The site on this STAS domain-containing protein, from an unclassified Helicobacter, poses a problem of mixed chemistry. Its helices present leucines, an isoleucine and aromatic rings alongside lysines and acidic residues, so a nanobody must cover nonpolar surface while accommodating charges of both signs. All structures and binding effects described here came from computation, not measurement.

Target sequence: MAHIEISQTPKNEPFIRCVGKVKTDDEFLEFKEKIRPTIQALKNTNGDKTIFIFLIDSYPISLPMIGYLLKLKENDGLDLKLYTNSIKLFGFFQTLELNEKIEISIKNL

Starting nanobody: QVQLQESGGGLVQAGGSLRLSCAASGNIDDLYYMGWYRQAPGKEREFVAAILSKDITVYADSVKGRFTISRDNAKNTVYLQMNSLKPEDTAVYYCASEVGTYWGQGTQVTVSS

A model of the two together, with the target as the first chain:
């Protein structure tokens, strides 16, 4: 199971670190439940809706997880920014053309 | 709660075609991911195809070019068009939403040589 840490940037933007794989349905549900309060609070904000998710050593990743990230950006209207340290995960995102919908960057630890 | 109902399975000769349907009902506001999976006897369930959000589709390598997933949002229905079927495609096909608790009952597809 991935380890999830929630913090904030100096600008008070939510910053979520997800360390490890999110492969199974149960792992994905746990991820959703852990970040749900942060997501709901951000959706209720009347201003900047920026949120960062750093996927650390998270390859492979489940397709439902990717669908959820797309939902956060496209349906929930959040300014979602993804980081990953995994070249394999970044490459997989590029094969899906996910970078055309969500800002994704490589970031070292 | 989301309810999923598969249909369209059956017996078909190799090289033939079938179209599977997955109708969704209930609390469908959470339907952003819809996927097709299959399980052959004695094997683990494997991924076949998915539609991610609005316009991203993903296929297993074994079905690329033969299968097409599509969505009719007005009917809340996802389809799997299966062409050039092979005996290796024989399995129970399941549709699923973004969480495992929203699985259909499965529909049998049998491809005879």
């Amino acid at each position: 199971m991935a380890h999830i840490e929630i913090s904030q940037t100096p600008k008070n933007e939510p910053f979520i670190r997800c360390v490890g794989k999110v492969k199974t349905d149960d792992e994905f549900l746990e991820f959703k439940e852990k970040i749900r309060p942060t997501i709901q609070a951000l959706k209720n904000t009347n201003g900047d809706k920026t949120i960062f998710i750093f996927l650390i050593d998270s390859y492979p990743i489940s397709l439902p997880m990717i669908g959820y990230l797309l939902k956060l950006k496209e349906n929930d209207g959040l300014d979602l920014k993804l980081y990953t340290n995994s070249i394999k995960l970044f490459g997989f995102f590029q094969t899906l053309e996910l970078n055309e919908k969500i800002e994704i960057s490589i970031k070292n630890l | 709660q989301v309810q999923l109902q598969e249909s369209g399975g059956g017996l078909v000769q190799a090289g033939g075609s079938l179209r599977l349907s997955c109708a969704a009902s209930g609390n469908i506001d959470d339907l952003y991911y819809m996927g097709w999976y299959r399980q052959a006897p004695g094997k683990e369930r494997e991924f076949v195809a998915a539609i991610l959000s609005k316009d991203i589709t993903v296929y297993a390598d074994s079905v690329k070019g033969r299968f097409t997933i599509s969505r009719d949002n007005a009917k809340n229905t996802v389809y799997l068009q299966m062409n050039s079927l092979k005996p290796e495609d024989t399995a129970v096909y399941y549709c699923a939403s973004e969480v495992g608790t929203y699985w259909g009952q499965g529909t049998q597809v049998t491809v005879s040589s």

Residues are numbered sequentially along each chain, without an antibody numbering scheme. Every substitution was made in the nanobody's template, the best design up to that point.

Y32D replaced a CDR1 tyrosine that lay against target G67, Y68 and K71. The variant looked like a far worse binder than the template in the predictions. It could not be placed reliably on the target, perhaps because a short acid cannot cover the surface that a ring does.

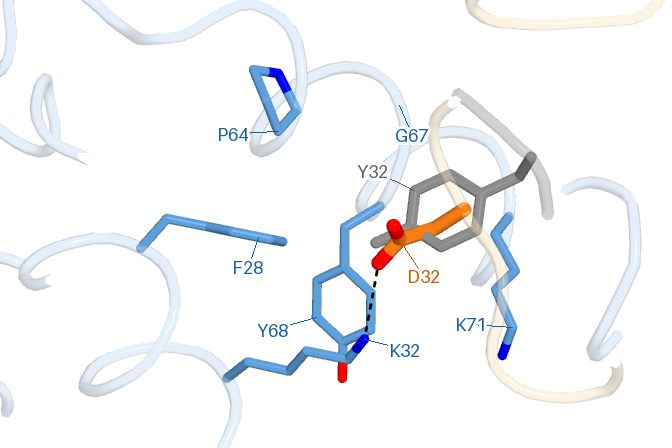
Y32D with target G67, Y68 and K71, showing the old side chain in gray, the new one in orange and target residues in blue. Here and below, any dashes link polar atoms that lie close in one sampled model; only those that persist from model to model count as bonds in the text.

Y33W enlarged the neighboring tyrosine, which rested on target L63 and P64. In our computational screen, it was predicted to weaken binding greatly. No dependable complex emerged, suggesting that aromatic character alone was insufficient and ring shape mattered.

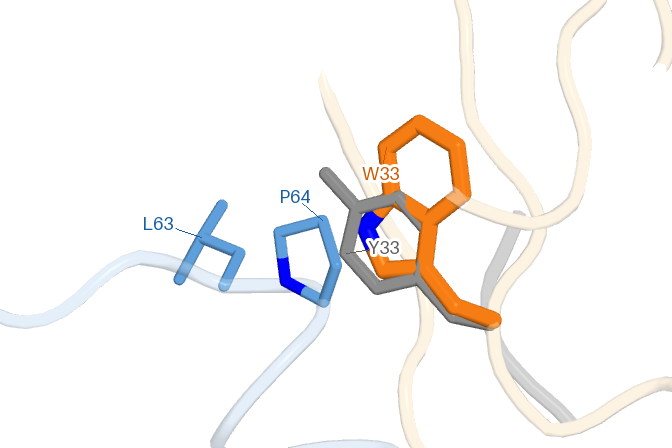
Y33W with target L63 and P64.

K54N and I56W were combined in CDR2, where K54 had no persistent contact and I56 touched target K101. The variant was modelled to bind much worse, and its placement was uncertain. Tryptophan may have been too bulky, but the two effects could not be separated.

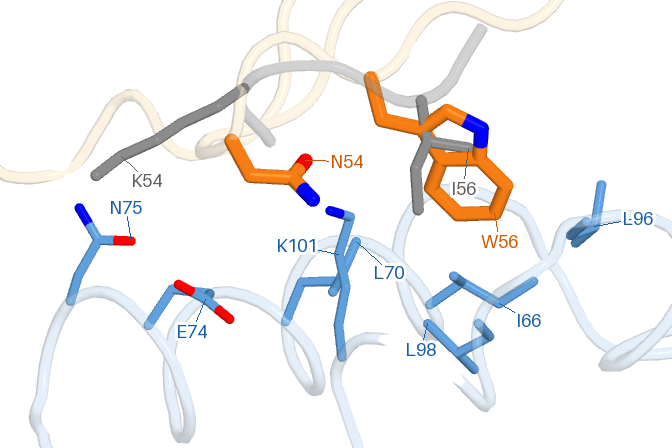
K54N and I56W with target L70, E74, L98 and K101.

E98N removed the charge from a CDR3 residue that leaned on target F28. The variant looked like a better binder computationally and became the template. N98 made no lasting contact, but binder Y32 now reached F28. Removing the acid may have let the tyrosine settle against that ring.

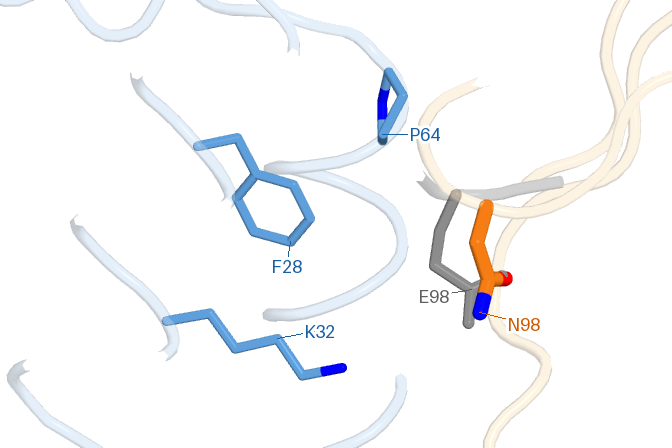
E98N with target F28, K32 and P64.

Y33N put a small amide in place of the ring on target L63 and P64. It was predicted to weaken binding sharply. N33 touched target G67 and hydrogen-bonded to its backbone, but binder Y32, L52 and V99 each lost a contact, and binder D29 met target K71 while nearing the like-charged D76. One hydrogen bond apparently could not replace the nonpolar packing.

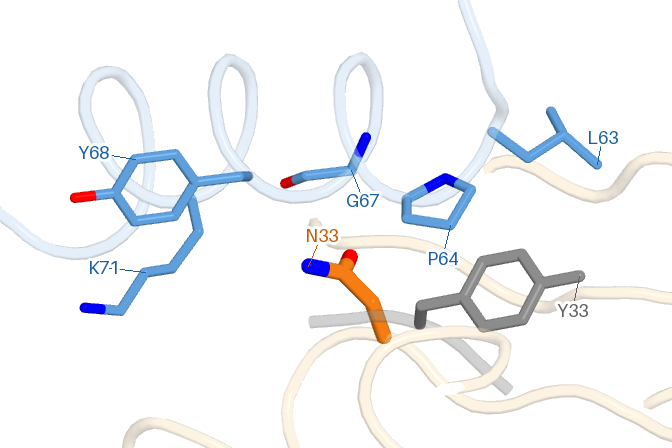
Y33N with target L63, P64 and G67.

Y32T and V58L altered the tyrosine on target F28, G67, Y68 and K71 and a CDR2 valine on target L63. The variant was expected to bind far worse. No reliable binding mode was found. Given Y32D, loss of the ring was the likelier cause, though V58L was not tested alone.

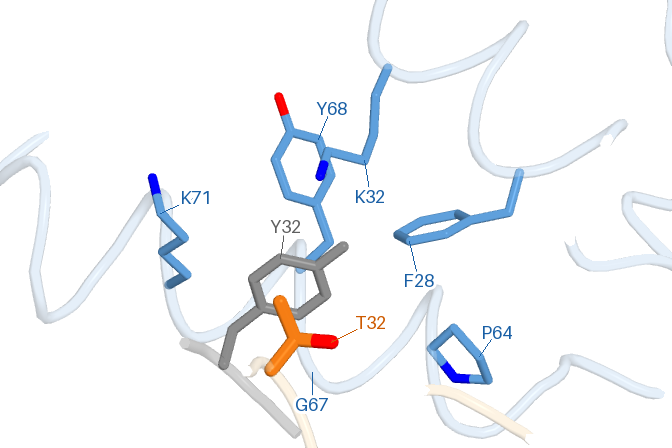
Y32T with target F28, G67, Y68 and K71.

N98D restored an acid where the asparagine had no regular partner. The variant looked like a worse binder in the modelling. D98 formed a salt bridge with target K32, but binder Y32 lost F28. Both acids at position 98 lacked that ring contact, which may have been worth more than an exposed ion pair.

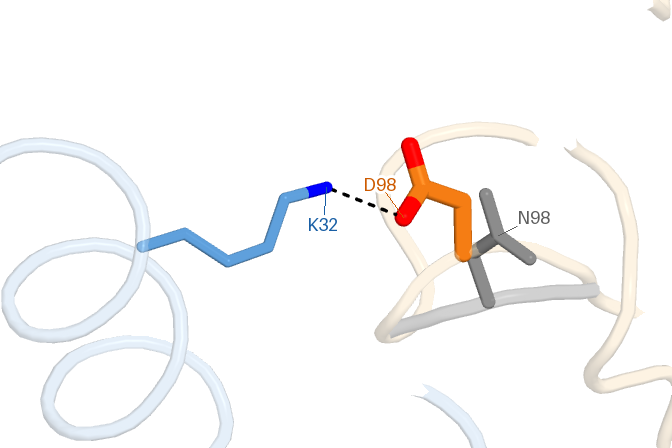
N98D with target K32.

Y32L offered an aliphatic side chain to target F28, G67, Y68 and K71 in place of tyrosine. Our screen predicted much weaker binding. The nanobody had no well-defined position, so hydrophobicity alone seemed inadequate here.

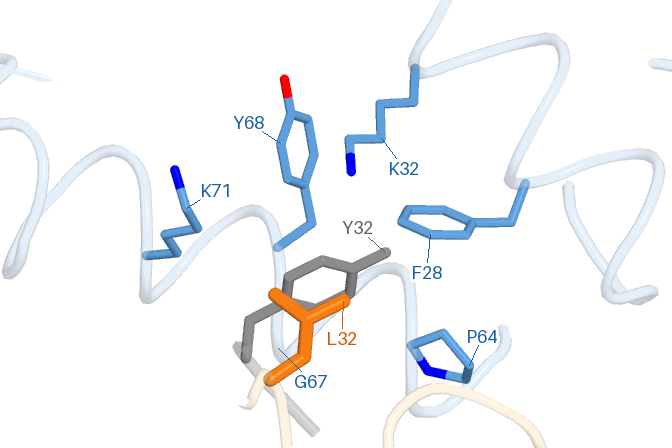
Y32L with target F28, G67, Y68 and K71.

Y32K exchanged the same ring, with its four target contacts, for a flexible cation. The variant was computed to bind far worse, again without a trustworthy complex. Lysine lacked a flat face and may also have been repelled by target K71.

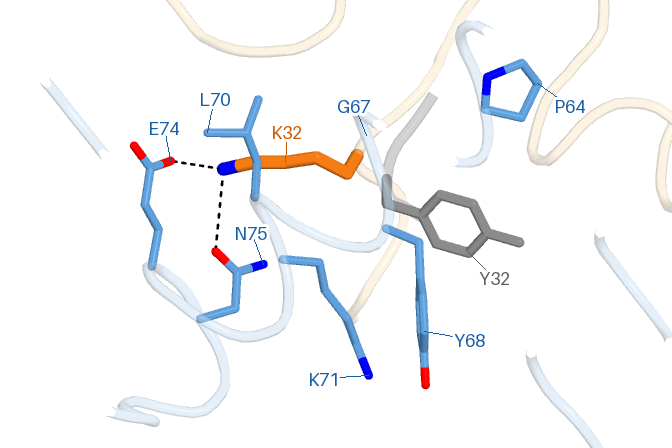
Y32K with target G67, Y68 and K71.

Y33M and D55E changed the tyrosine on target L63 and P64 and the CDR2 aspartate salt-bridged to target K101. The variant looked like a much poorer binder by prediction. Both new residues kept those contacts, while binder S53 gained a hydrogen bond to target E74 and binder V99 lost target L29. The contacts did not explain so large a drop, and neither substitution was isolated.

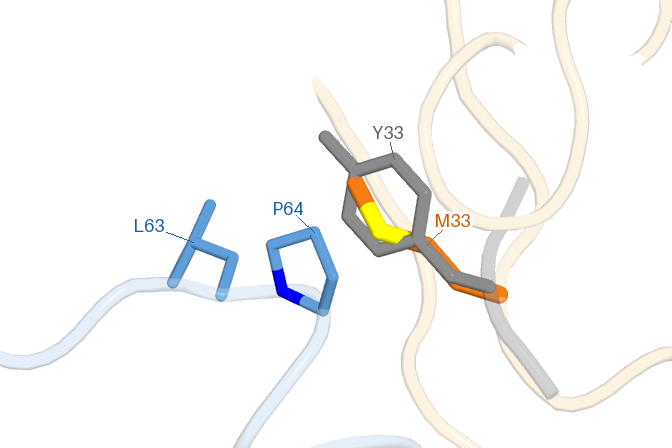
Y33M with target L63 and P64.

S53G removed a CDR2 side chain that only grazed target L70, E74 and K101. It was predicted to strengthen binding and joined E98N in the template. G53 merely brushed target G67, L70 and E74, while binder D30 gained contact with target K71. Shedding a poorly satisfied hydroxyl, or freeing the loop's backbone, may have helped.

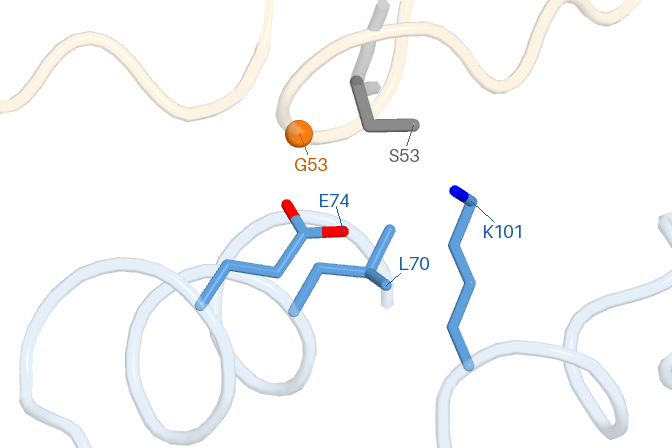
S53G with target L70, E74 and K101.

D30N and Y32L were paired in CDR1. D30 touched target K71, and Y32, besides its four packing contacts, now hydrogen-bonded to target K32. The variant was modelled to bind far worse. N30 held no stable contact, and L32 touched target F28, P64, G67 and Y68 but lost K71 and the hydrogen bond. Y32L had fared badly alone in the previous template, so it could plausibly account for the drop.

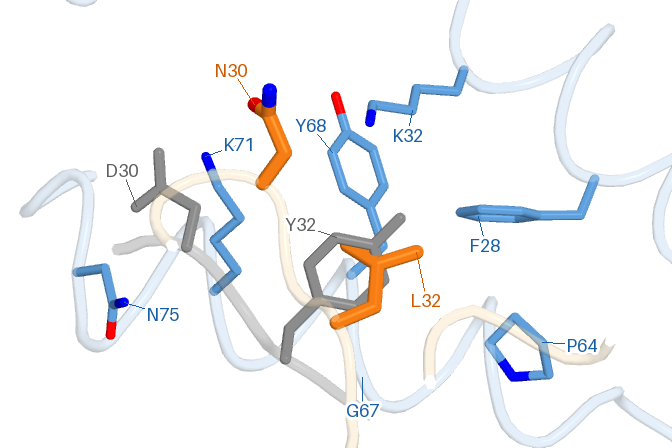
D30N and Y32L with target F28, K32, Y68 and K71.

Y32P replaced the tyrosine that spanned target F28, G67, Y68 and K71 and bonded to target K32. The variant looked like a far weaker binder in the predictions. Proline retained only G67 and K71, and binder D30 gained packing and a hydrogen bond with target N75. That evidently did not make up for losing both aromatic partners and the hydroxyl's bond.

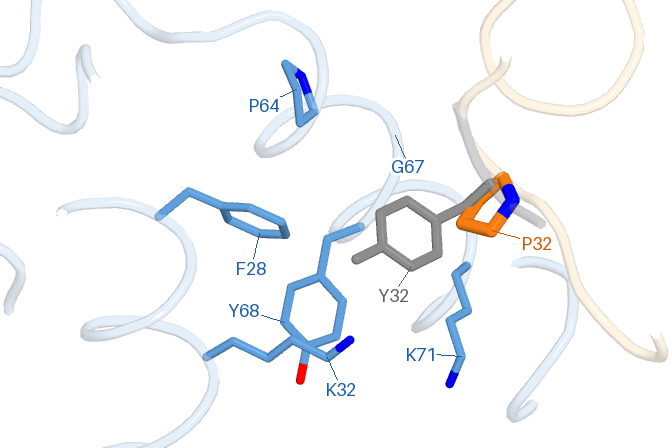
Y32P with target F28, K32, G67, Y68 and K71.

I56L and T101A changed an isoleucine on target L70, L98 and K101 and a CDR3 threonine with no consistent contact. The pair was predicted to strengthen binding, and both entered the template. L56 kept the same partners, A101 had no steady ones, and binder V58 lost target L63. Leucine may have fitted better, but the contacts showed no clear cause, and neither substitution could be credited alone.

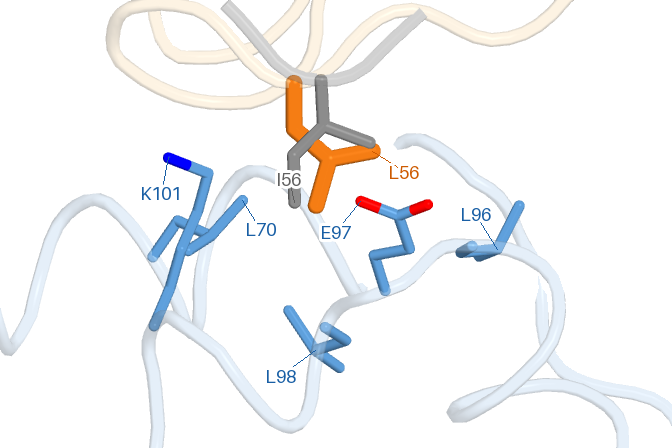
I56L with target L70, L98 and K101.

L52W enlarged a CDR2 leucine seated on target L63 and I66. The variant was expected to bind much worse. No credible complex was obtained, possibly because the indole did not fit against those side chains.

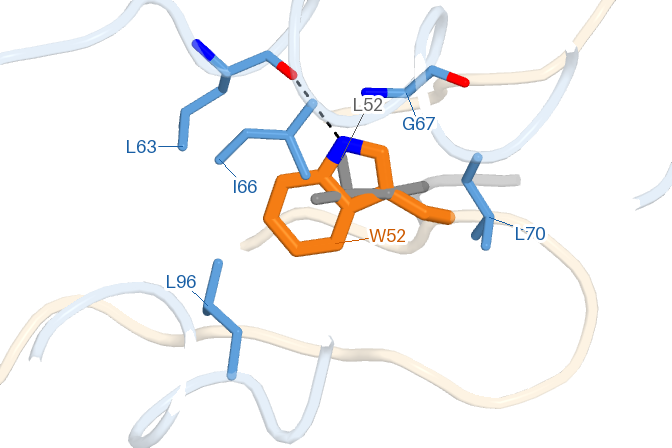
L52W with target L63 and I66.

G53L added bulk where glycine skimmed target G67, L70 and E74. By prediction, the variant looked like neither a better nor a worse binder, and the template stayed. L53 packed against target L70, K71 and E74, and binder L56 and V58 gained target L96 and L63, respectively. Binder K54 lost its packing and backbone hydrogen bond with E74, while binder D55 moved away from that like charge. Gains and losses seemed to cancel, so small size was not essential here.

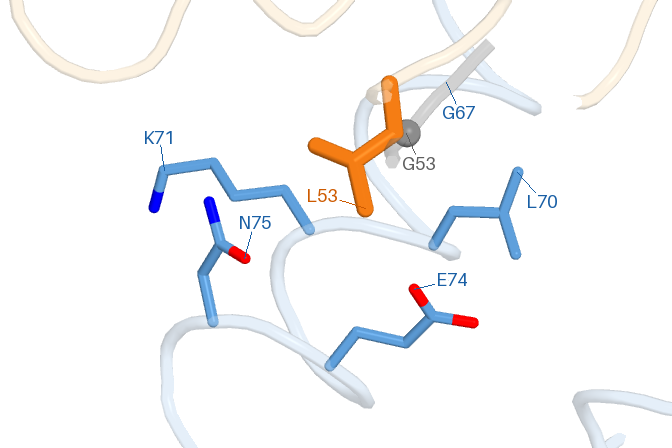
G53L with target L70, K71 and E74.

L56M lengthened the side chain on target L70, L98 and K101. It was predicted to leave binding essentially unchanged and was not kept. M56 added target L96, and binder V99 reached target P64. This patch appeared to accept either nonpolar chain.

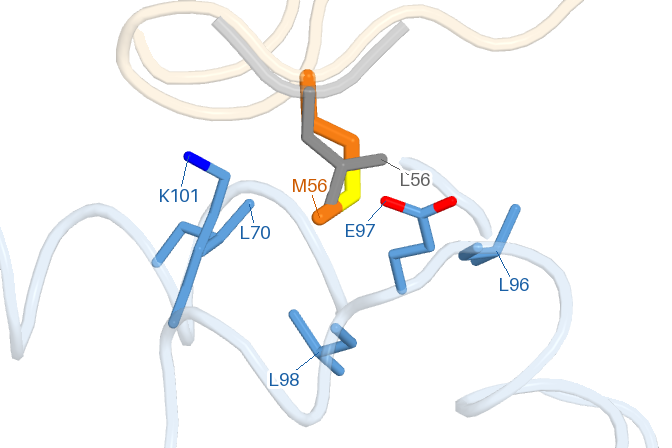
L56M with target L70, L96, L98 and K101.

The best design carried S53G, I56L, E98N and T101A. It was predicted to bind far better than the starting nanobody, with a confidently modelled interface.

Final nanobody: QVQLQESGGGLVQAGGSLRLSCAASGNIDDLYYMGWYRQAPGKEREFVAAILGKDLTVYADSVKGRFTISRDNAKNTVYLQMNSLKPEDTAVYYCASNVGAYWGQGTQVTVSS

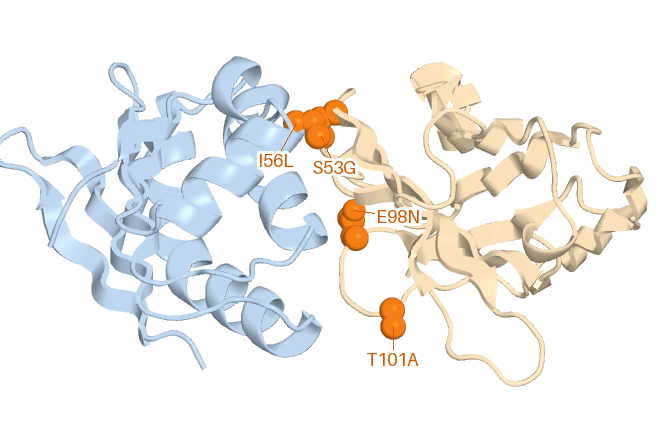
The final complex, with the target in pale blue, the nanobody in pale orange and side chains that differ from the start as orange spheres.

For this target, the predictions favor two CDR1 tyrosines at the heart of the interface. Binder Y32 covered target F28, G67, Y68 and K71 and hydrogen-bonded to target K32, while binder Y33 covered target L63 and P64. Every design that replaced either fared far worse.

Around them, the models favor moderate nonpolar side chains: leucine at binder position 52 against target L63 and I66, and leucine or methionine at 56 against target L70, L98 and K101. Position 53 did well as glycine or leucine, and 98 did better as neutral asparagine than as either acid. Binder F47 on target L63, V99 on target D25, F28 and L29, and the salt bridge from binder D55 to target K101 also featured in the interface, though their individual importance was not tested. The predictions argue against tryptophan at 33, 52 and possibly 56, and against giving up the tyrosines' packing for a new hydrogen bond or salt bridge.